Interviewer: The target is the DUF2188 domain-containing protein from Microvirga: MDDYFVIQPIGGLWTVVSSEIIVARCPTLPEAIKAAVQVASRTAAYGRRVQVLVDEPEGGRAIIWDSTRDGYSAA

The starting antibody Fv, with heavy (H:) and light (L:) chains each numbered sequentially, is: VH: EVQLQQSGAELVRPGASVKLSCTASGFTFTDNLIHWVKQRPEQGLEWIGRILPKDGDTRYAPKFQDKATITADTSSNTAYLQLSSLTSEDTAVYYCTRSSDRILLALAYWGQGTTLTVSS VL: DIQMTQTTSSLSASLGDRVTISCRASQDILVILNWYQQKPDGTVKLLIYYANNLASGVPSRFSGSGSGTDYSLTISNLEQEDIATYFCQQSLSYPWTFGGGTKLEIK

Modelled complex:
């Protein structure tokens, strides 16, 4: 059972969305990724696979963090 | 090819319960939130709530918290809206709907609607 | 809850006209504002998402604008097929809420 955090450009801000809930809105993509990975790492501590995805303005979608391949810790 | 097929019109009496269905095809049912929307001509569109089928997690608008129960059956790719203690205020068209993968915060796909009439 | 208000409940215009439908939110909705078209047969489709983005397959005579609390939908070069009711909707936070609708008729 996988959980997803998707980072999309919405209204000029990089917006982190999970299950149709806005988790963060950031002026830059690096800030949005940091915010998304922090929340995703806490979620992964409950034993679920979690992925952070970025939707590029030109249409691509990339997995930029995955709890099964990347490290995580309770911060 | 995303399709949300809703059950047919219902005529029911006040005080009864009814269960409306929404059968999904063309996407992974378990991973996608299914929403329900009520429409009365005088009241416009009202968001009832939504479910994530894979774990049954639901959210409801406060107005519908004690009126509506949303469930899903992952074996049949079907979401349900159950309405209890029916009154004339429940006479409406009910839509199921979902977002798309790229437009997460808008309702991109709509079922055809189910007309519910509550009459003595 | 975020209230969405469409003060014009019905609007009559001629073919070829430019029409603007207004929508106001009770608080800033951060351009997370969508527009839907409901045809007389009850068919609903997404027209505009996030204030100003055209949904797939929507003619370019439709456009959206606005920010903060004030948003609008513009239909240029009005056509017979544009007879419908138009709803705005916010998805910033649950419960998601709709405007009361603006019914467009062609005289």
């Amino acid at each position: 059972m996988d959980d997803y955090f998707v980072i999309q450009p919405i209204g000029g801000l990089w917006t982190v969305v999970s299950s149709e809930i806005i988790v963060a809105r950031c002026p830059t993509l690096p800030e949005a990724i940091k915010a998304a990975v922090q929340v995703a790492s806490r979620t992964a501590a409950y034993g679920r696979r979690v992925q952070v995805l970025v939707d590029e303005p030109e249409g691509g979608r990339a997995i930029i963090w995955d709890s099964t391949r990347d490290g995580y810790s309770a911060a | 090819e995303v399709q949300l097929q809703q059950s047919g019109a219902e005529l029911v009496r006040p005080g009864a319960s009814v269960k409306l269905s929404c059968t999904a095809s063309g996407f992974t049912f378990t991973d996608n939130l299914i929403h329900w929307v009520k429409q009365r001509p005088e009241q416009g569109l009202e968001w009832i709530g939504r479910i994530l089928p894979k774990d049954g997690d639901t959210r409801y608008a406060p107005k519908f918290q004690d009126k509506a129960t949303i469930t899903a059956d992952t074996s049949s790719n079907t979401a349900y809206l159950q309405l209890s203690s029916l009154t004339s205020e429940d006479t409406a068209v009910y839509y199921c709907t979902r977002s798309s993968d790229r437009i997460l915060l808008a309702l991109a796909y709509w079922g055809q609607g189910t007309t519910l009439t509550v009459s003595s | 809850d975020i209230q969405m208000t469409q003060t014009t409940s019905s609007l009559s215009a001629s073919l070829g006209d430019r029409v603007t439908i207004s929508c106001r939110a009770s608080q800033d909705i951060l351009v997370i504002l969508n527009w839907y078209q409901q045809k007389p047969d009850g068919t609903v489709k997404l027209l505009i998402y996030y204030a100003n983005n055209l949904a797939s397959g929507v003619p370019s005579r439709f456009s959206g604008s606005g920010s903060g609390t004030d948003y609008s939908l513009t239909i240029s070069n009005l056509e017979q097929e544009d007879i419908a009711t138009y709803f705005c909707q916010q998805s910033l936070s649950y419960p998601w809420t709709f405007g009361g609708g603006t019914k467009l008729e062609i005289k």

Designer: Every structure and binding verdict here comes from prediction, not measurement.

Interviewer: Would H:D101E, H:R102L and H:I103S hurt the binder's grip?

Designer: Yes, predicted binding weakens sharply. Originally, the backbones of H:Asp101 and H:Arg102 hydrogen-bond to target Arg61 and Gln8 respectively, and the arginine side chain bonds to target Gly59's backbone. Leucine cannot make that last bond, which may contribute, but the design has no reliable pose.

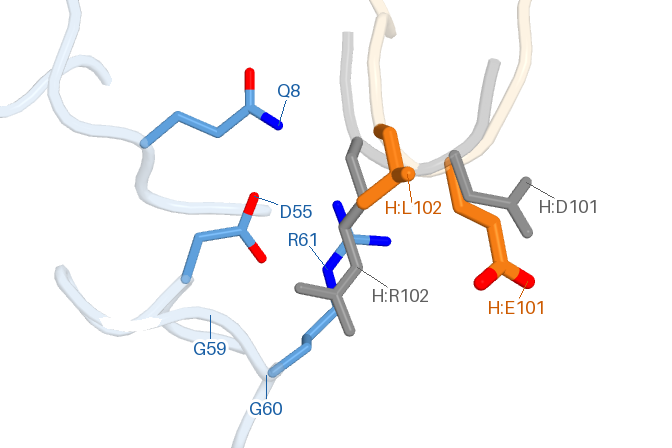
H:R102L and H:D101E near target Gln8, Gly59 and Arg61, with old side chains gray, new ones orange and target residues blue. The close-ups each come from a single predicted structure, whose polar contacts are dashed; the text follows the consensus of the predictions, so the two can differ.

Interviewer: How would binding shift with H:H35N, H:D101Q and H:L105V?

Designer: It would likely weaken greatly, with no convincing complex predicted. H:His35 hydrogen-bonds to target Glu20, while H:Leu105 rests against target Val17, Glu20 and Ile22. The shorter replacements may fail to reach these partners.

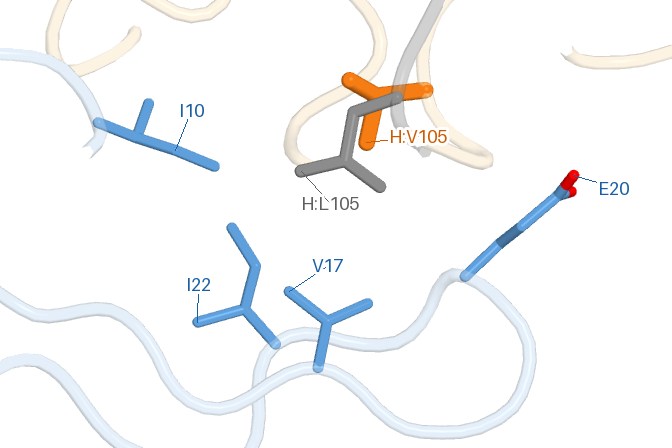
H:L105V, overlaid on the earlier pose, near target Val17, Glu20 and Ile22.

Interviewer: Do H:T30S, L:L30Y and L:N52D make a stronger binder?

Designer: No, the prediction is far weaker. Of the original residues, only L:Leu30 steadily touches the target, at Arg25. The new design's placement is uncertain, and the contacts don't explain so large a drop.

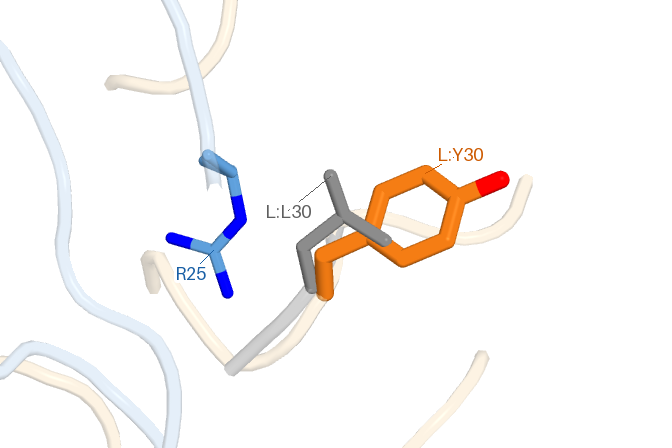
L:L30Y, overlaid on the earlier pose, beside target Arg25.

Interviewer: Does a design with H:D55N and H:L105V bind more tightly?

Designer: No, modelled binding is much weaker, without a dependable pose. H:Asp55 originally touches target Met1. This second setback involving valine at H:105 suggests leucine's reach matters, though neither design isolates that change.

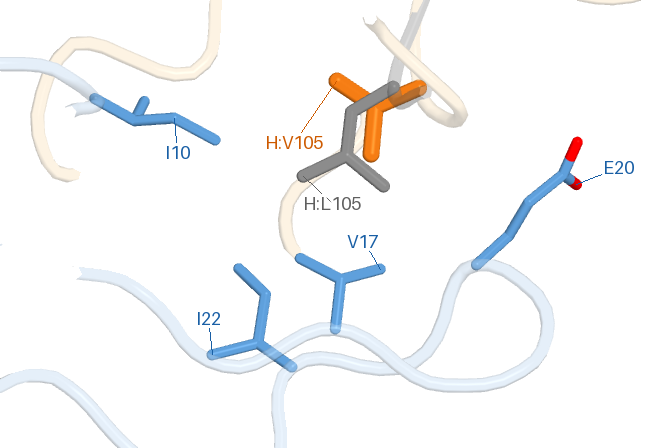
H:L105V, overlaid on the earlier pose, among target Ile10, Val17, Glu20 and Ile22.

Interviewer: How would H:L33I and L:Y94N affect engagement?

Designer: They strengthen predicted engagement, and this becomes the current lead. H:Ile33 keeps leucine's contacts with target Ser19 and Glu20, while L:Asn94 gives up tyrosine's hydrogen bond to Glu20. Elsewhere, H:Arg50 gains a bond to target Ser19's backbone and joins H:Arg59 against target Ile21, so the benefit may be indirect.

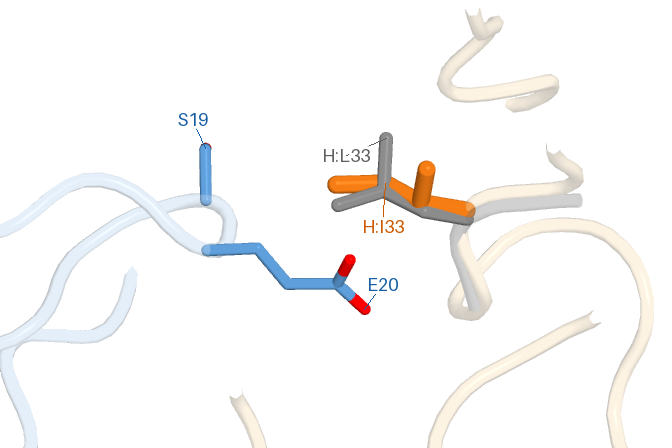
H:L33I beside target Ser19 and Glu20.

Interviewer: Would H:I33N, H:L105Y and L:S91W hurt the current lead's grip?

Designer: Yes, the predicted loss is severe, and no clear pose emerges. H:Leu105 already fits against the target, whereas L:Ser91 has no lasting contact. Two added aromatic side chains could crowd the interface, and asparagine may replace H:Ile33's packing poorly.

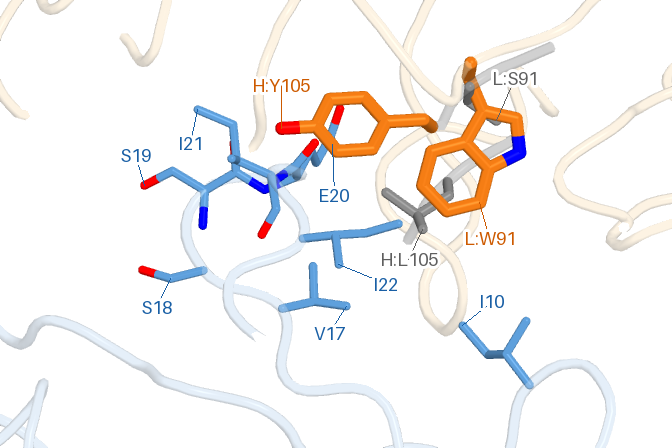
H:L105Y and L:S91W, overlaid on the earlier pose, near target Val17, Glu20 and Ile22.

Interviewer: How would binding shift with H:I33N, H:L104T and L:Y50F?

Designer: It is expected to fall steeply. H:Thr104 hydrogen-bonds to target Gln8 but loses leucine's packing against target Val6, Gln8 and Val17. H:Asn33 loses target Ser19, H:Arg102 loses its Gln8 bond, and L:Phe50 stays against target Ile10. The new polar contact seems a poor trade for hydrophobic coverage.

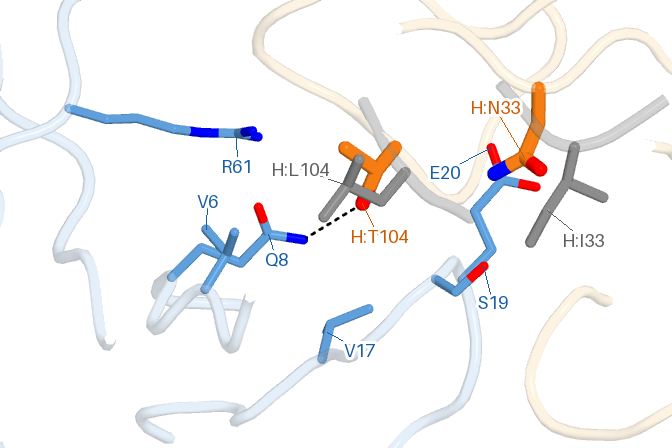
H:L104T and H:I33N with target Val6, Gln8, Val17, Ser19 and Glu20.

Interviewer: Is a design carrying H:R59I and L:I32R stronger than the current lead?

Designer: No, it is computed to be far weaker. H:Arg59 leans on target Ile21, and L:Ile32 grazes target Ile10, Ile22 and Arg25. An arginine at L:32 might repel Arg25, though there is no trustworthy pose to confirm it.

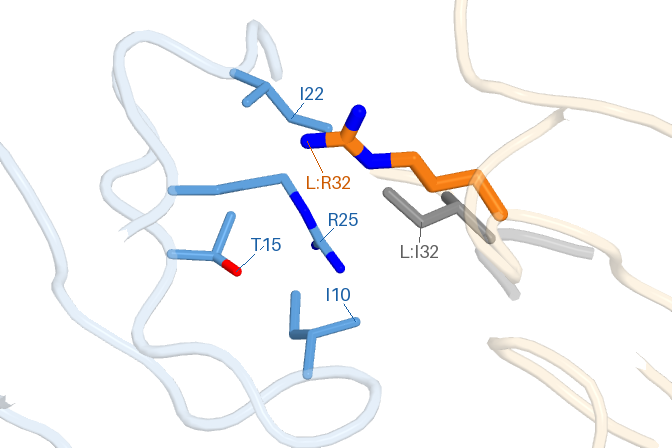
L:I32R, overlaid on the earlier pose, near target Ile10, Ile22 and Arg25.

Interviewer: Do H:S99R, L:L30W and L:Y50N give tighter binding?

Designer: Yes, predicted binding is tighter, making this the current lead. H:Arg99 replaces serine's hydrogen bond to target Glu20 with a salt bridge and packing. L:Trp30 keeps target Arg25, and L:Asn50 keeps target Ile10. L:Ile32 settles against target Ile22, although packing against target Ile21 fades. Charge pairing and tryptophan's broad ring could both help.

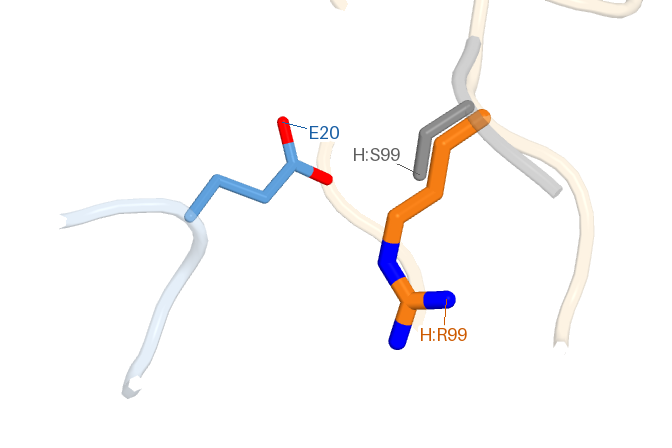
H:S99R beside target Glu20.

Interviewer: What do H:R102Y, L:N50F and L:W96K do to engagement?

Designer: They greatly weaken it in the prediction. H:Tyr102 makes backbone bonds to target Gln8 and Arg61 but lacks arginine's bond to target Gly59. L:Lys96 only brushes target Glu20, which tryptophan packs against, and H:Arg50 loses its bond to target Ser19. L:Phe50 still meets target Ile10, so the other changes look likelier causes.

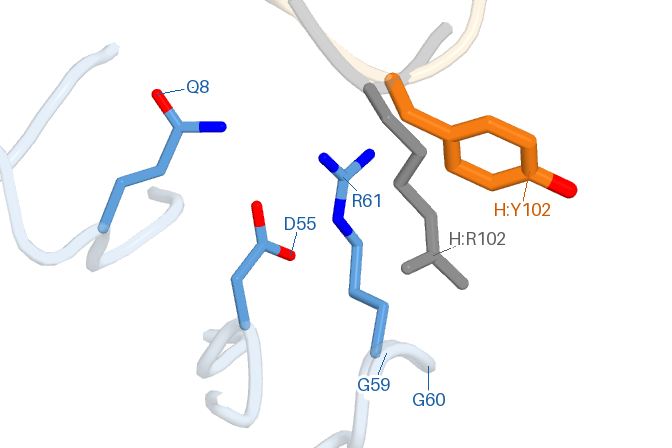
H:R102Y near target Gln8, Gly59 and Arg61.

Interviewer: Would H:R50I, H:R59K and L:L92S loosen the grip?

Designer: No, predicted binding holds about steady, and the current lead stays. H:Ile50 loses the bond to target Ser19's backbone. However, H:Lys59 meets target Ile21, L:Trp30 reaches target Leu13, and L:Ser92 hydrogen-bonds to target Arg25, replacing a leucine that hardly contacts anything. Gains and losses may cancel.

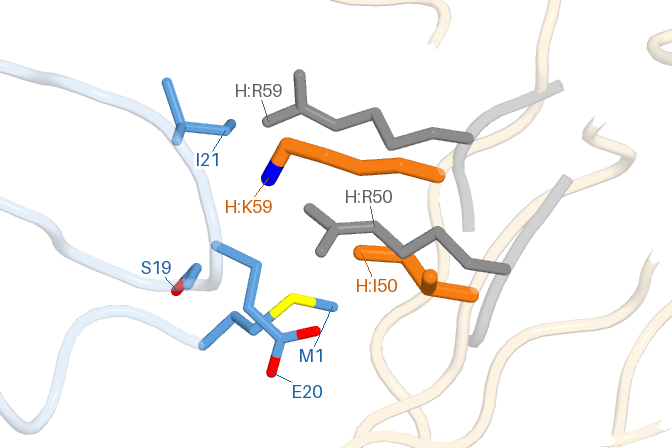
H:R50I and H:R59K near target Met1, Ser19 and Ile21.

Interviewer: How would binding respond to L:W30Y, L:N50M and L:W96N?

Designer: It is predicted to drop heavily, leaving the pose unresolved. The replaced residues lie against target Arg25, Ile10 and Glu20, respectively. Removing both tryptophans probably sacrifices useful packing surface.

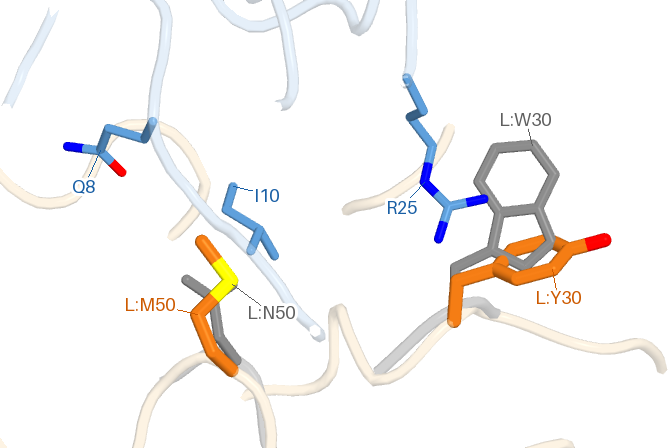
L:N50M and L:W30Y, overlaid on the earlier pose, near target Gln8, Ile10 and Arg25.

Interviewer: Is the binder stronger with H:I33L, H:R102S and H:L104N?

Designer: No, it is modelled as far weaker, with no settled placement. Leucine at H:33 makes the same contacts in the starting design, so suspicion falls on the others. Serine lacks arginine's reach toward target Gly59, and polar asparagine is a poor match for target Val6 and Val17.

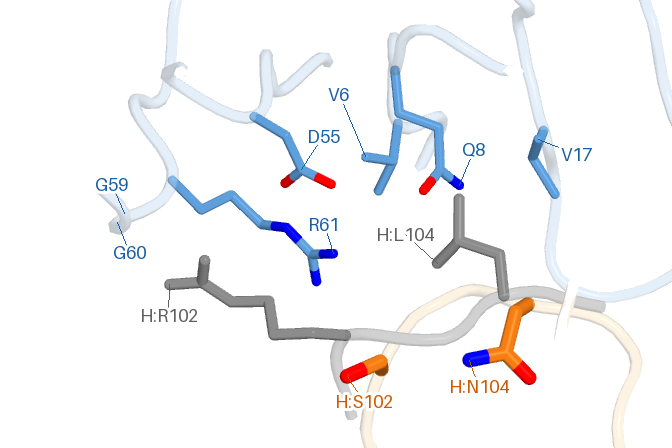
H:R102S and H:L104N with target Val6, Gln8, Val17, Gly59 and Arg61.

Interviewer: Does it bind more tightly with H:D55E and H:R102G?

Designer: No, predicted binding is weaker. H:Glu55 preserves the current lead's salt bridge to target Arg48 but approaches the similarly charged target Asp3. H:Gly102 retains the backbone bond to target Gln8 while losing target Gly59 and Arg61. Either change could be responsible.

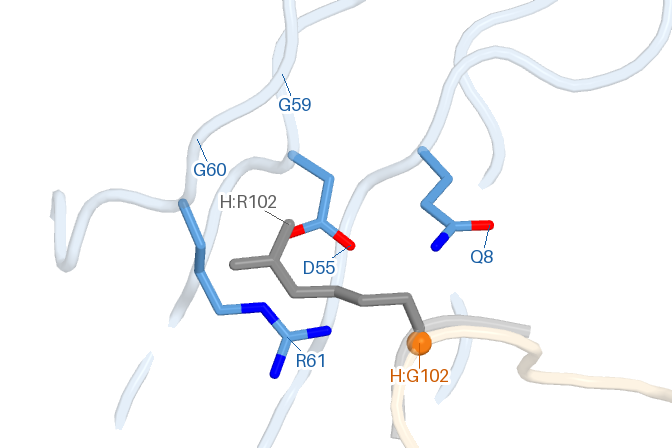
H:R102G near target Gln8, Gly59 and Arg61.

Interviewer: How would H:R59S, H:L105F and L:V31K alter engagement?

Designer: Computed engagement is much weaker, and the complex is uncertain. H:Arg59 and L:Val31 only skim the target in the current lead, while H:Leu105 nestles against target Val17, Glu20 and Ile22. A rigid ring may fit there badly despite being hydrophobic.

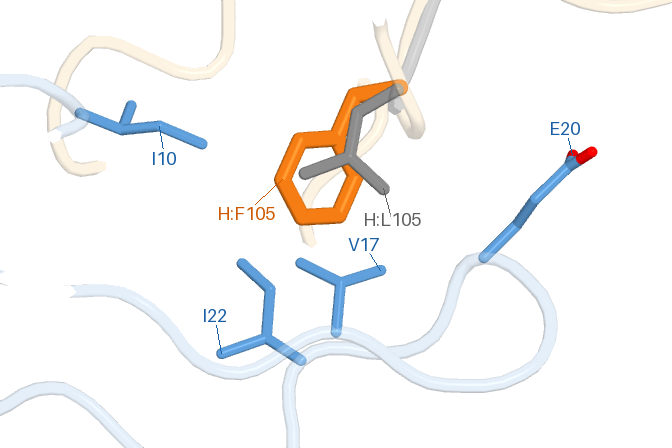
H:L105F, overlaid on the earlier pose, near target Val17, Glu20 and Ile22.

Interviewer: Would H:R99T, L:I32V and L:L92D hurt the grip?

Designer: No, they improve predicted binding, and this becomes the current lead. H:Thr99 exchanges the salt bridge to target Glu20 for a hydrogen bond and still packs there. L:Asp92 replaces a marginal contact with a salt bridge to target Arg25. L:Val32 eases off target Ile22, while L:Trp30 gains target Leu13 and L:Val31 gains target Ile10. The new charge pair plausibly helps, but its effect isn't isolated.

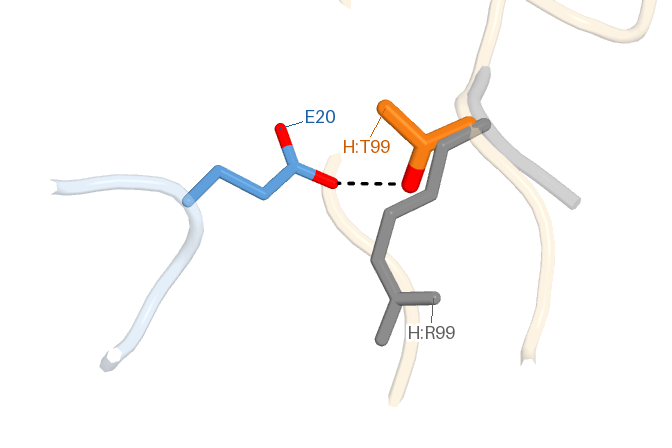
H:R99T beside target Glu20.

Interviewer: Which design is best overall?

Designer: That one, with a confidently modelled interface and far better predicted binding than the start. It carries H:L33I, H:S99T, L:L30W, L:I32V, L:Y50N, L:L92D and L:Y94N: VH: EVQLQQSGAELVRPGASVKLSCTASGFTFTDNIIHWVKQRPEQGLEWIGRILPKDGDTRYAPKFQDKATITADTSSNTAYLQLSSLTSEDTAVYYCTRTSDRILLALAYWGQGTTLTVSS VL: DIQMTQTTSSLSASLGDRVTISCRASQDIWVVLNWYQQKPDGTVKLLIYNANNLASGVPSRFSGSGSGTDYSLTISNLEQEDIATYFCQQSDSNPWTFGGGTKLEIK

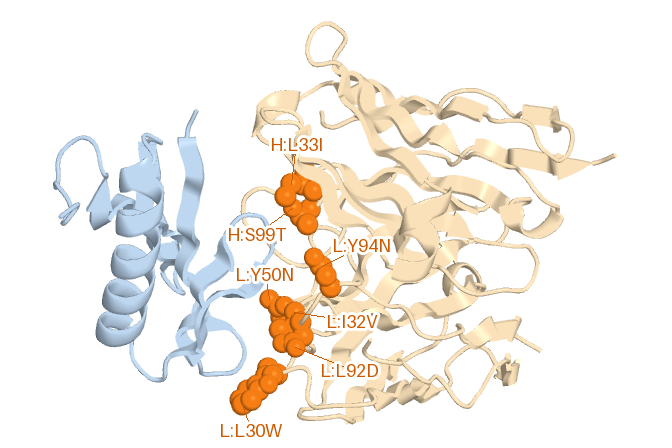
The whole final complex, with the target pale blue, the binder pale orange and side chains that differ from the start as orange spheres.

Interviewer: What does this target want from a binder?

Designer: The predictions favor leucines at H:104 and H:105, covering target Val6, Val17 and Ile22, beside backbone bonds from H:Asp101 and H:Arg102, whose side chain reaches target Gly59. Around target Glu20, they favor hydrogen-bond donors at H:35 and H:99, with packing from H:Ile33 and L:Trp96; a positive charge at H:99 appears optional. Target Arg25 suits a broad ring at L:30 and an acid at L:92, while L:Val31 and L:Asn50 cover target Ile10.

Because the changes come in groups, single-position lessons remain inferences. Still, the predictions argue against polar residues at H:104, smaller or aromatic ones at H:105, arginine at L:32, and replacing H:Arg102 or L:Trp96.